How can a binder grip a surface where charged arginines sit among greasy side chains? That is the problem posed by this site, a helical stretch and a neighbouring loop on a zinc-finger domain-containing transcription factor from Stenotrophomonas.

Target sequence: MNAPSAFRVLRIRPLLRPNGTVERVEALHCACASCGSERRYSEPGGLRQVGPDIELICPDCGSTGMLSEARMFAAWVQQVRRDRVLVLAGLDPEALYGP

Starting binder, a 126-residue nanobody: EVQLVESGGGLVQPGGSLRLSCAASGFTFDNNDDYWVRQAPGKGLEWVATIFDDGETKYYVDSVKGRFTISRDNAKKSLYLQMNSLRAEDTAVYYCARSEFDIDSSRPKLEVKEYRGQGTLVTVSS

Predicted structure:
């Protein structure tokens, strides 16, 4: 579970099922762990799903990796924690980061 | 069943200092964020400061930056707010609060529980 991903999640916009689990990802902002190149992906057409996971290829250095469902969920939980601080401070995370 | 109990409030002159404490009891999750909010007479709640469970990630409202310090002691299950250079506008009932994040590892699912204490009064007056 804890091997480093070839990509780091900077921001994620999941679509949730009624029970709160992640159905799919609508948008993803990530960075290549090898070269640091940042990319933003959105539906439609930006993300290649392989089962519950997402396959990514860095356009700058060619690194390939899988972003697992578990890692996406963990990143989203940390994002929720930080976004709650922003809301408490009177800020709107959507206005700051966008889709 | 989580209970939060604030203490350390009182009357202090402008420019003075106070240290608020918040004792947590009941069960605790590993993933939680602690924070202070305050309510001045006749006003709504205002967020003051947040600290994450790592004890190092901290946020403050602009009006208290440089004067207030949030900290926590995980061994004592306690949250603190050190308040220096107090001003009349800091007069309020101060509440400690906690958001606990219960994560189901067998099926990715997030549940958040919110807790808040009964408050401790801080009066800053000549």
């Amino acid at each position: 579970m804890n091997a480093p991903s070839a990509f780091r999640v900077l921001r994620i916009r999941p679509l949730l099922r009624p029970n709160g689990t992640v159905e799919r990802v609508e948008a993803l902002h990530c960075a290549c762990a090898s070269c640091g190149s940042e990319r933003r992906y959105s539906e439609p057409g930006g993300l290649r799903q392989v089962g519950p996971d997402i396959e990514l290829i860095c356009p700058d250095c060619g690194s390939t990796g899988m972003l697992s469902e578990a890692r996406m969920f963990a990143a989203w939980v940390q994002q929720v924690r930080r976004d709650r601080v922003l809301v408490l401070a009177g800020l709107d995370p959507e206005a700051l980061y966008g889709p | 069943e989580v209970q939060l109990v604030e203490s350390g409030g009182g009357l202090v002159q402008p420019g003075g200092s106070l240290r608020l404490s918040c004792a947590a009891s009941g069960f605790t999750f590993d993933n939680n964020d602690d924070y202070w909010v305050r309510q001045a007479p006749g006003k709504g709640l205002e967020w003051v400061a947040t600290i994450f469970d790592d004890g190092e990630t901290k946020y403050y409202v602009d009006s208290v930056k440089g004067r207030f310090t949030i900290s926590r002691d995980n061994a004592k299950k306690s949250l603190y707010l050190q308040m220096n250079s107090l001003r009349a506008e800091d007069t309020a009932v101060y509440y400690c609060a906690r958001s606990e994040f219960d994560i189901d590892s067998s099926r990715p699912k997030l549940e958040v529980k919110e807790y808040r204490g009964q408050g401790t009064l801080v009066t800053v007056s000549s």

Numbering runs sequentially along each chain rather than by an antibody scheme. All structures and binding effects here are computed, and none has been tested experimentally.

In the starting model, binder D33 and D53 form salt bridges with target R81, and binder E114 forms one with target R84. The binder's CDR3 loop lies across target F73, W76, V77 and V80. Each round alters the template, meaning the best design so far.

Round 1. Is E114D, in CDR3, likely to harm binding?

Result: No, it is predicted to be neutral, and the template stays. Aspartate is one methylene shorter than glutamate, but either acid reaches target R84 to form the salt bridge.

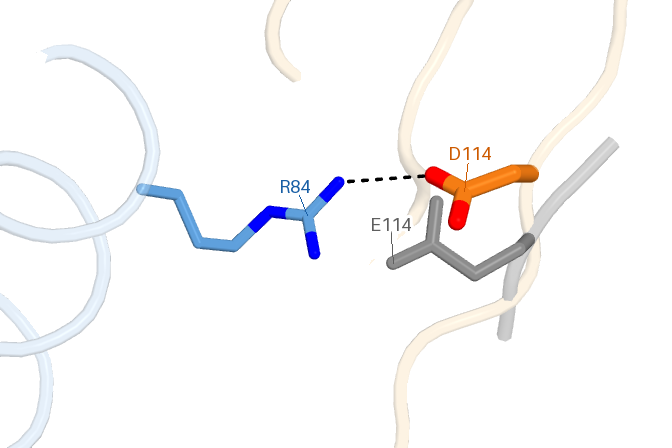
E114D beside target R84, with the old side chain gray, the new one orange and target residues blue. Each close-up shows one of several predicted models, with close polar atoms joined by dashes; only those that persist from model to model count as bonds in the text.

Round 2. Would F52E, in CDR2, compromise the binder's hold?

Result: Yes, the hold is predicted to weaken. The phenylalanine rests against target R81, R82 and V85, while the variant cannot be placed reliably. An acid near arginines looks attractive, but apparently does not make up for the ring's packing.

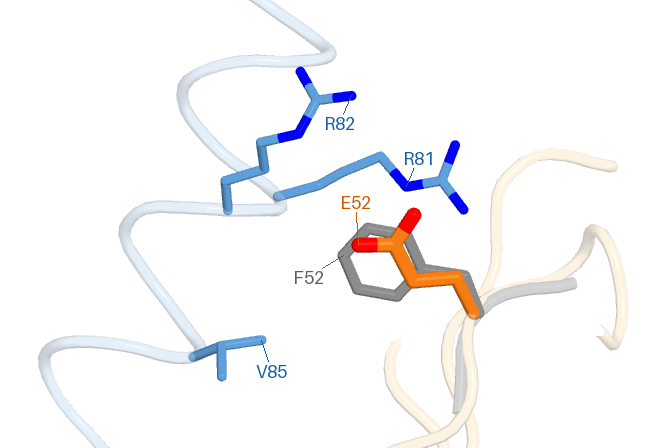
F52E overlaid on the earlier pose, with target R81, R82 and V85.

Round 3. Does a variant with D53W in CDR2 and E114K in CDR3 bind better or worse than the template?

Result: Far worse, by prediction. The replacements remove the acids paired with target R81 and R84, and the lysine may also repel R84. The new pose is uncertain, and the blame cannot be divided.

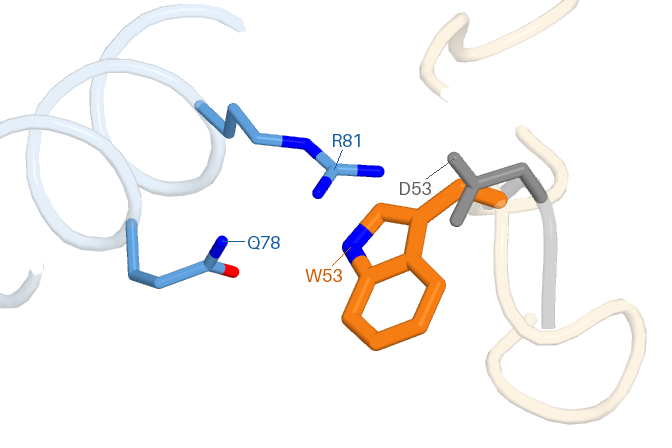
D53W overlaid on the earlier pose, with target Q78 and R81.

Round 4. Claim: F52S makes a better binder. Agree or disagree?

Result: Disagree; predicted binding falls sharply, and no dependable pose emerges. Small, polar serine probably cannot cover the patch of target R81, R82 and V85 that phenylalanine does.

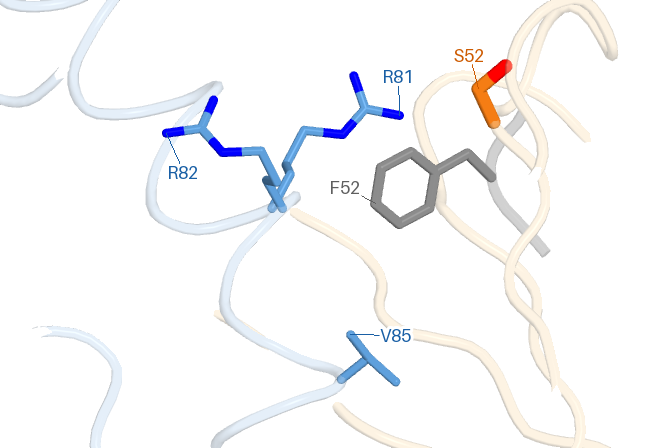
F52S with target R81, R82 and V85.

Round 5. Are Y35F in CDR1 and K109R in CDR3 likely to be harmful together?

Result: Yes, the pair is predicted to harm binding. Binder Y35 leans on target L88, while binder K109 only grazes target N19 and F73. Both replacements are conservative and the variant's contacts are unresolved, so the loss is unexplained.

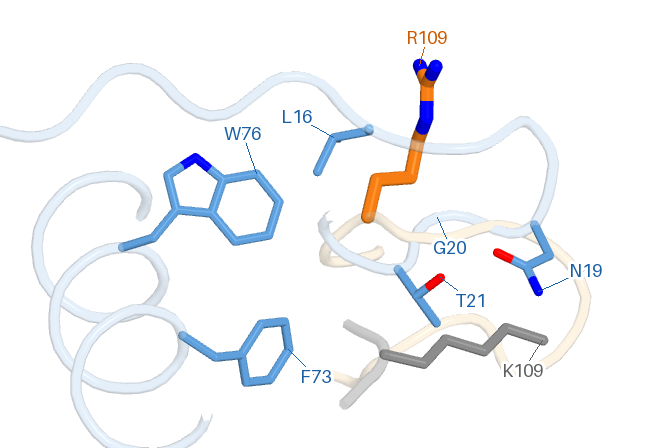
K109R overlaid on the earlier pose, with target residues including N19, T21 and F73.

Round 6. Would N32W, in CDR1, loosen the hold on the target?

Result: Unlikely; the hold is predicted to tighten, and this variant becomes the template. Binder N32 has a backbone hydrogen bond to target R81, whereas the tryptophan makes no consistent target contact. The gains appear in CDR3: binder P108 forms a backbone-to-backbone hydrogen bond with target V22, and binder K109 hydrogen-bonds to the backbone of target N19 and touches target T21. The benefit therefore seems indirect, perhaps a change in how the loops settle.

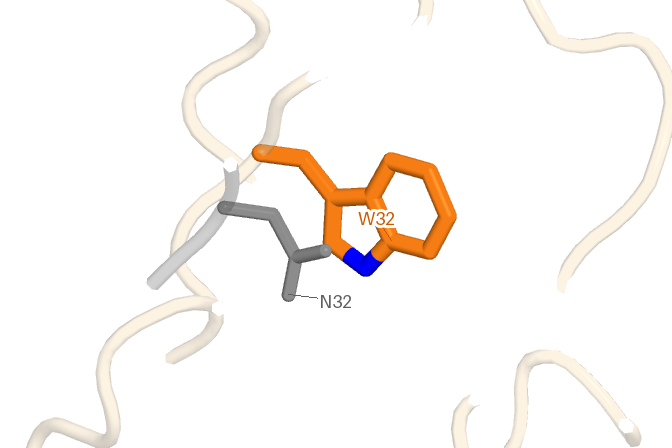
N32W, with no target residue close enough to draw.

Round 7. Does a variant with F52Y in CDR2 and V112Y in CDR3 bind the target better or worse than the template?

Result: Much worse in the prediction, with no trustworthy pose. Binder F52 lies against target R81, R82 and V85, and binder V112 has no stable target contact. Either the added hydroxyl at 52 or the added bulk at 112 could be responsible.

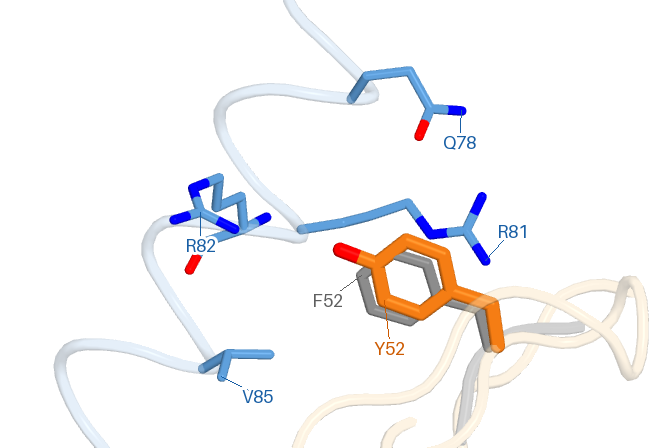
F52Y with target Q78, R81, R82 and V85.

Round 8. Claim: F52E improves the template now that it carries W32. Agree or disagree?

Result: Disagree; modelled binding is far worse, and the pose is again uncertain. Trading the ring's contacts with target R81, R82 and V85 for a charge appears costly on both templates.

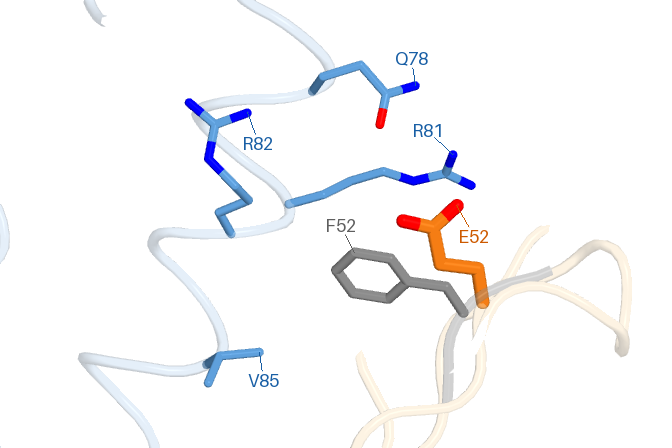
F52E with target Q78, R81, R82 and V85.

Round 9. Is Y59I, in CDR2, likely to damage binding?

Result: Yes, a large loss is predicted. The tyrosine sits against target V85, and the variant has no clear placement. Isoleucine is hydrophobic, but its short, branched shape may be a poor substitute for a long, flat ring.

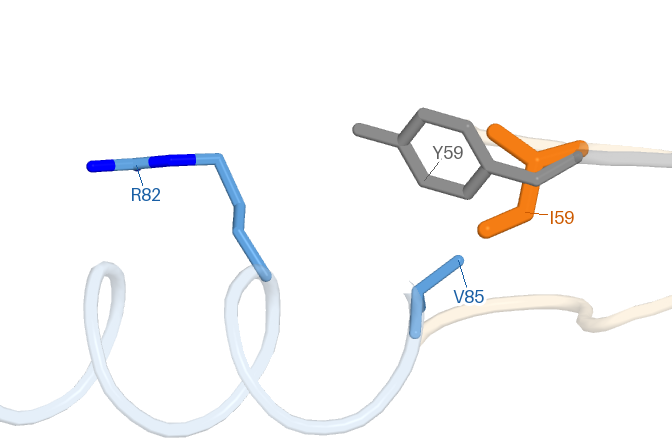
Y59I overlaid on the earlier pose, with target R82 and V85.

Round 10. Would P108K, in CDR3, compromise the binder's grip?

Result: Yes, severely, according to the model. The proline nestles against target V22, E69 and F73, and its backbone hydrogen-bonds to V22. Lysine could in principle pair with E69, but no reliable pose supports that. Proline's rigid ring probably shapes the loop as well as filling this spot.

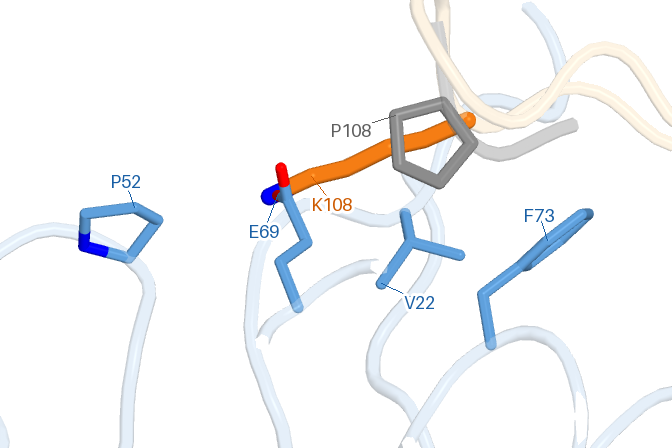
P108K overlaid on the earlier pose, with target V22, P52, E69 and F73.

Round 11. Does combining D33L in CDR1 with T50N in CDR2 give better or worse binding?

Result: Predicted binding is far worse. In the template, binder D33 pairs with target R81 and binder T50 touches target V85; the variant's contacts are unclear. Leucine cannot form a salt bridge, which is a plausible cause, though this round does not separate the replacements.

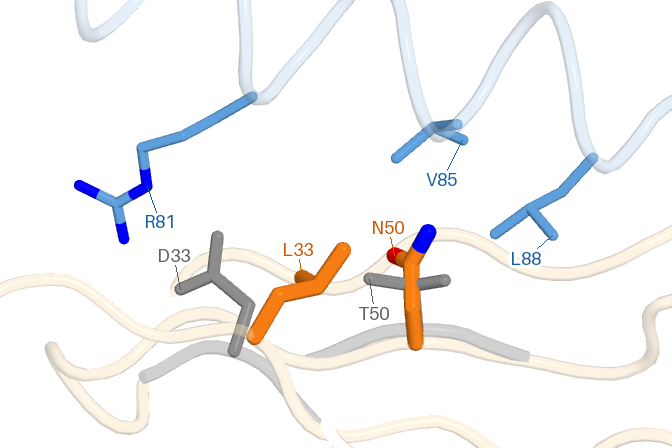
D33L and T50N overlaid on the earlier pose, with target R81, V85 and L88.

Round 12. Claim: F52E together with F101W, in CDR3, beats the template. Agree or disagree?

Result: Disagree; computed binding drops steeply, leaving no convincing pose. Binder F101 lies along target R81 and R84, and binder F52 also touches R81. Since F52E alone causes a large loss on this template, little can be learned about the tryptophan.

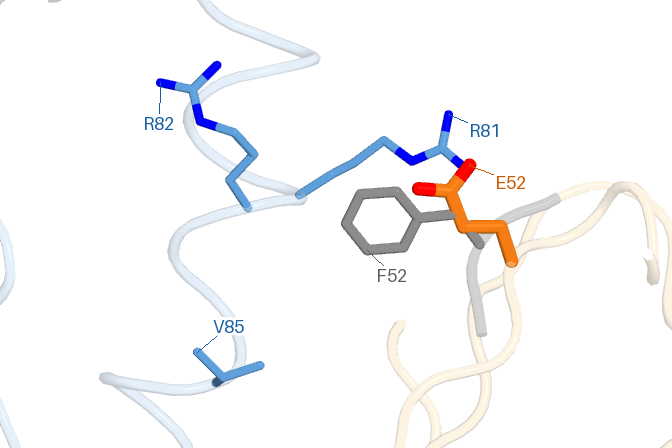
F52E with target R81, R82 and V85.

Round 13. Is L110V, in CDR3, likely to hurt binding?

Result: Yes, it is predicted to hurt greatly. The leucine reaches into a hydrophobic patch of target W76, V77 and V80. Valine is one carbon smaller and branches closer to the backbone, so it probably falls short, although its position is uncertain.

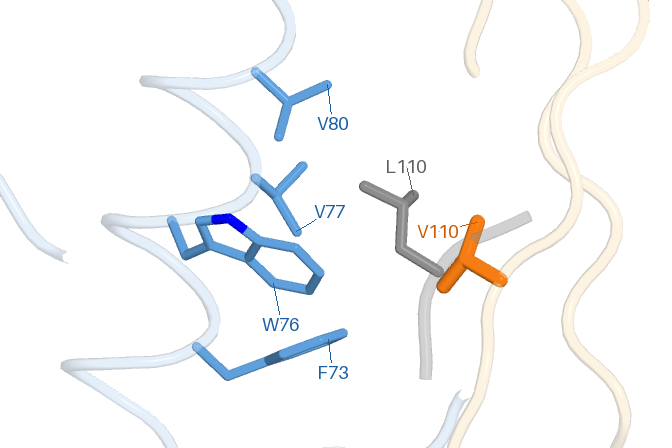
L110V overlaid on the earlier pose, with target F73, W76, V77 and V80.

Round 14. Would T50N together with E114D weaken the hold?

Result: Unlikely; a firmer hold is predicted, and both replacements join W32 in the template. Binder position 50 gives up its contact with target V85, while binder D114 keeps the salt bridge to target R84 without the glutamate's packing. Binder Y35, S99 and V112 now close around that arginine. Meanwhile binder W47 loses touch with target L88 and A89, and binder F52 with target R81.

The shorter acid may draw R84 into a snugger site. Yet E114D alone is neutral on the starting design and T50N is never tried alone, so neither can take the credit.

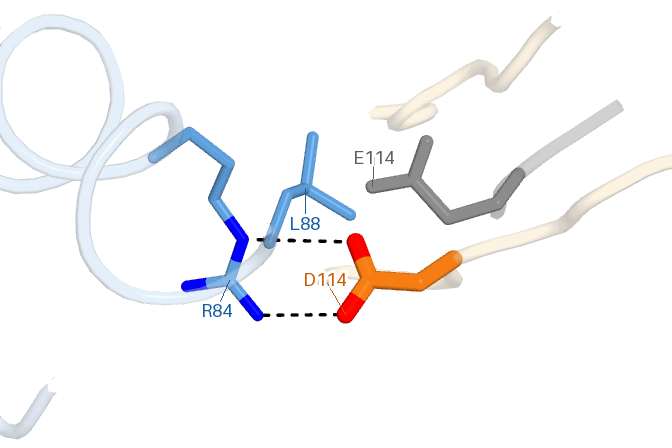
E114D with target R84 and L88.

Round 15. Does the variant with R107K, in CDR3, bind the target better or worse than the template?

Result: Neither; predicted binding is about the same, and the template keeps its arginine. Both side chains rest on target T21, suggesting that either long, basic residue serves.

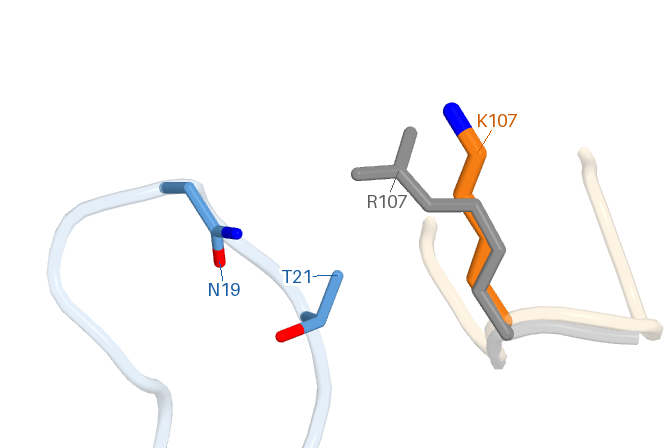
R107K with target N19 and T21.

Round 16. Claim: S99R, in CDR3, gives a better binder. Agree or disagree?

Result: Disagree; binding is expected to be far weaker, and the variant has no well-defined pose. The small serine sits against target R84. An arginine there would probably crowd that residue and repel its charge.

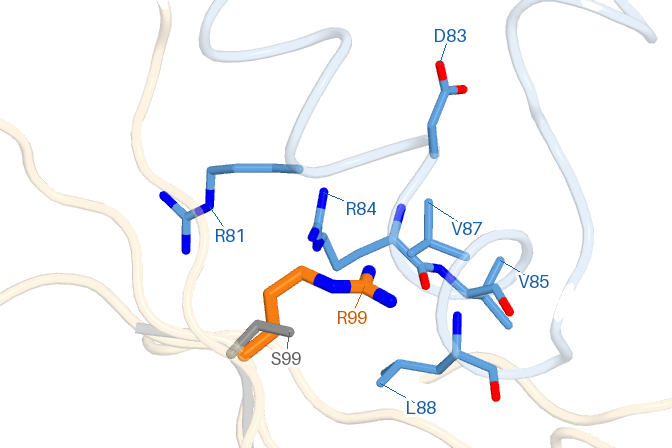
S99R overlaid on the earlier pose, with target residues including R81, R84 and L88.

Round 17. Is D104Y, in CDR3, likely to be harmful to binding?

Result: Yes, the predicted harm is large. The aspartate only brushes target F73 and the tyrosine cannot be located reliably, so the contacts do not explain this. The acid may help maintain the loop's shape.

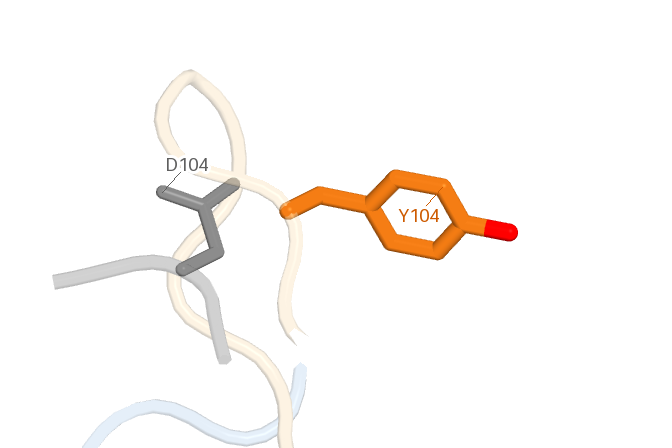
D104Y, with no target residue close enough to draw.

The best design overall comes from round 14 and carries N32W, T50N and E114D. It is predicted to bind far better than the start, with moderate confidence in its modelled interface.

Final sequence: EVQLVESGGGLVQPGGSLRLSCAASGFTFDNWDDYWVRQAPGKGLEWVANIFDDGETKYYVDSVKGRFTISRDNAKKSLYLQMNSLRAEDTAVYYCARSEFDIDSSRPKLEVKDYRGQGTLVTVSS

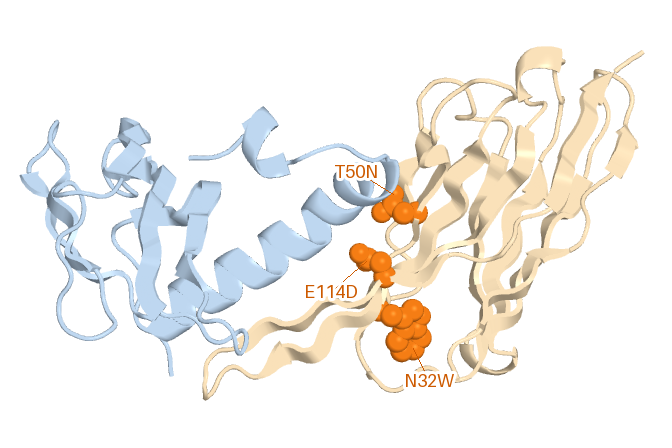
The final complex, with the target pale blue, the binder pale orange and side chains that differ from the start as orange spheres.

The predictions favor a binder that meets the target's arginines with both charge and packing. Acids at binder 33 and 53 pair with target R81, an acid at binder 114 pairs with target R84, and binder F101 lies against both. Binder Y35, V112 and a small residue at 99 complete the enclosure of R84, while binder Y35 and W47 cover target V85.

On the hydrophobic patch of target F73, W76, V77 and V80, the favored design places binder I103 and a full-length leucine at 110. Binder P108 and K109 fasten the target's N19 to V22 loop through hydrogen bonds to its backbone, apparently helped indirectly by tryptophan at binder 32. The predictions also favor keeping binder F52, Y59 and D104, although none is a steady contact in the final model.

They argue against removing the paired acids, bringing positive charge near target R84, shortening binder L110, putting lysine in place of binder P108, or exchanging the ring at binder 52 for a small or acidic side chain.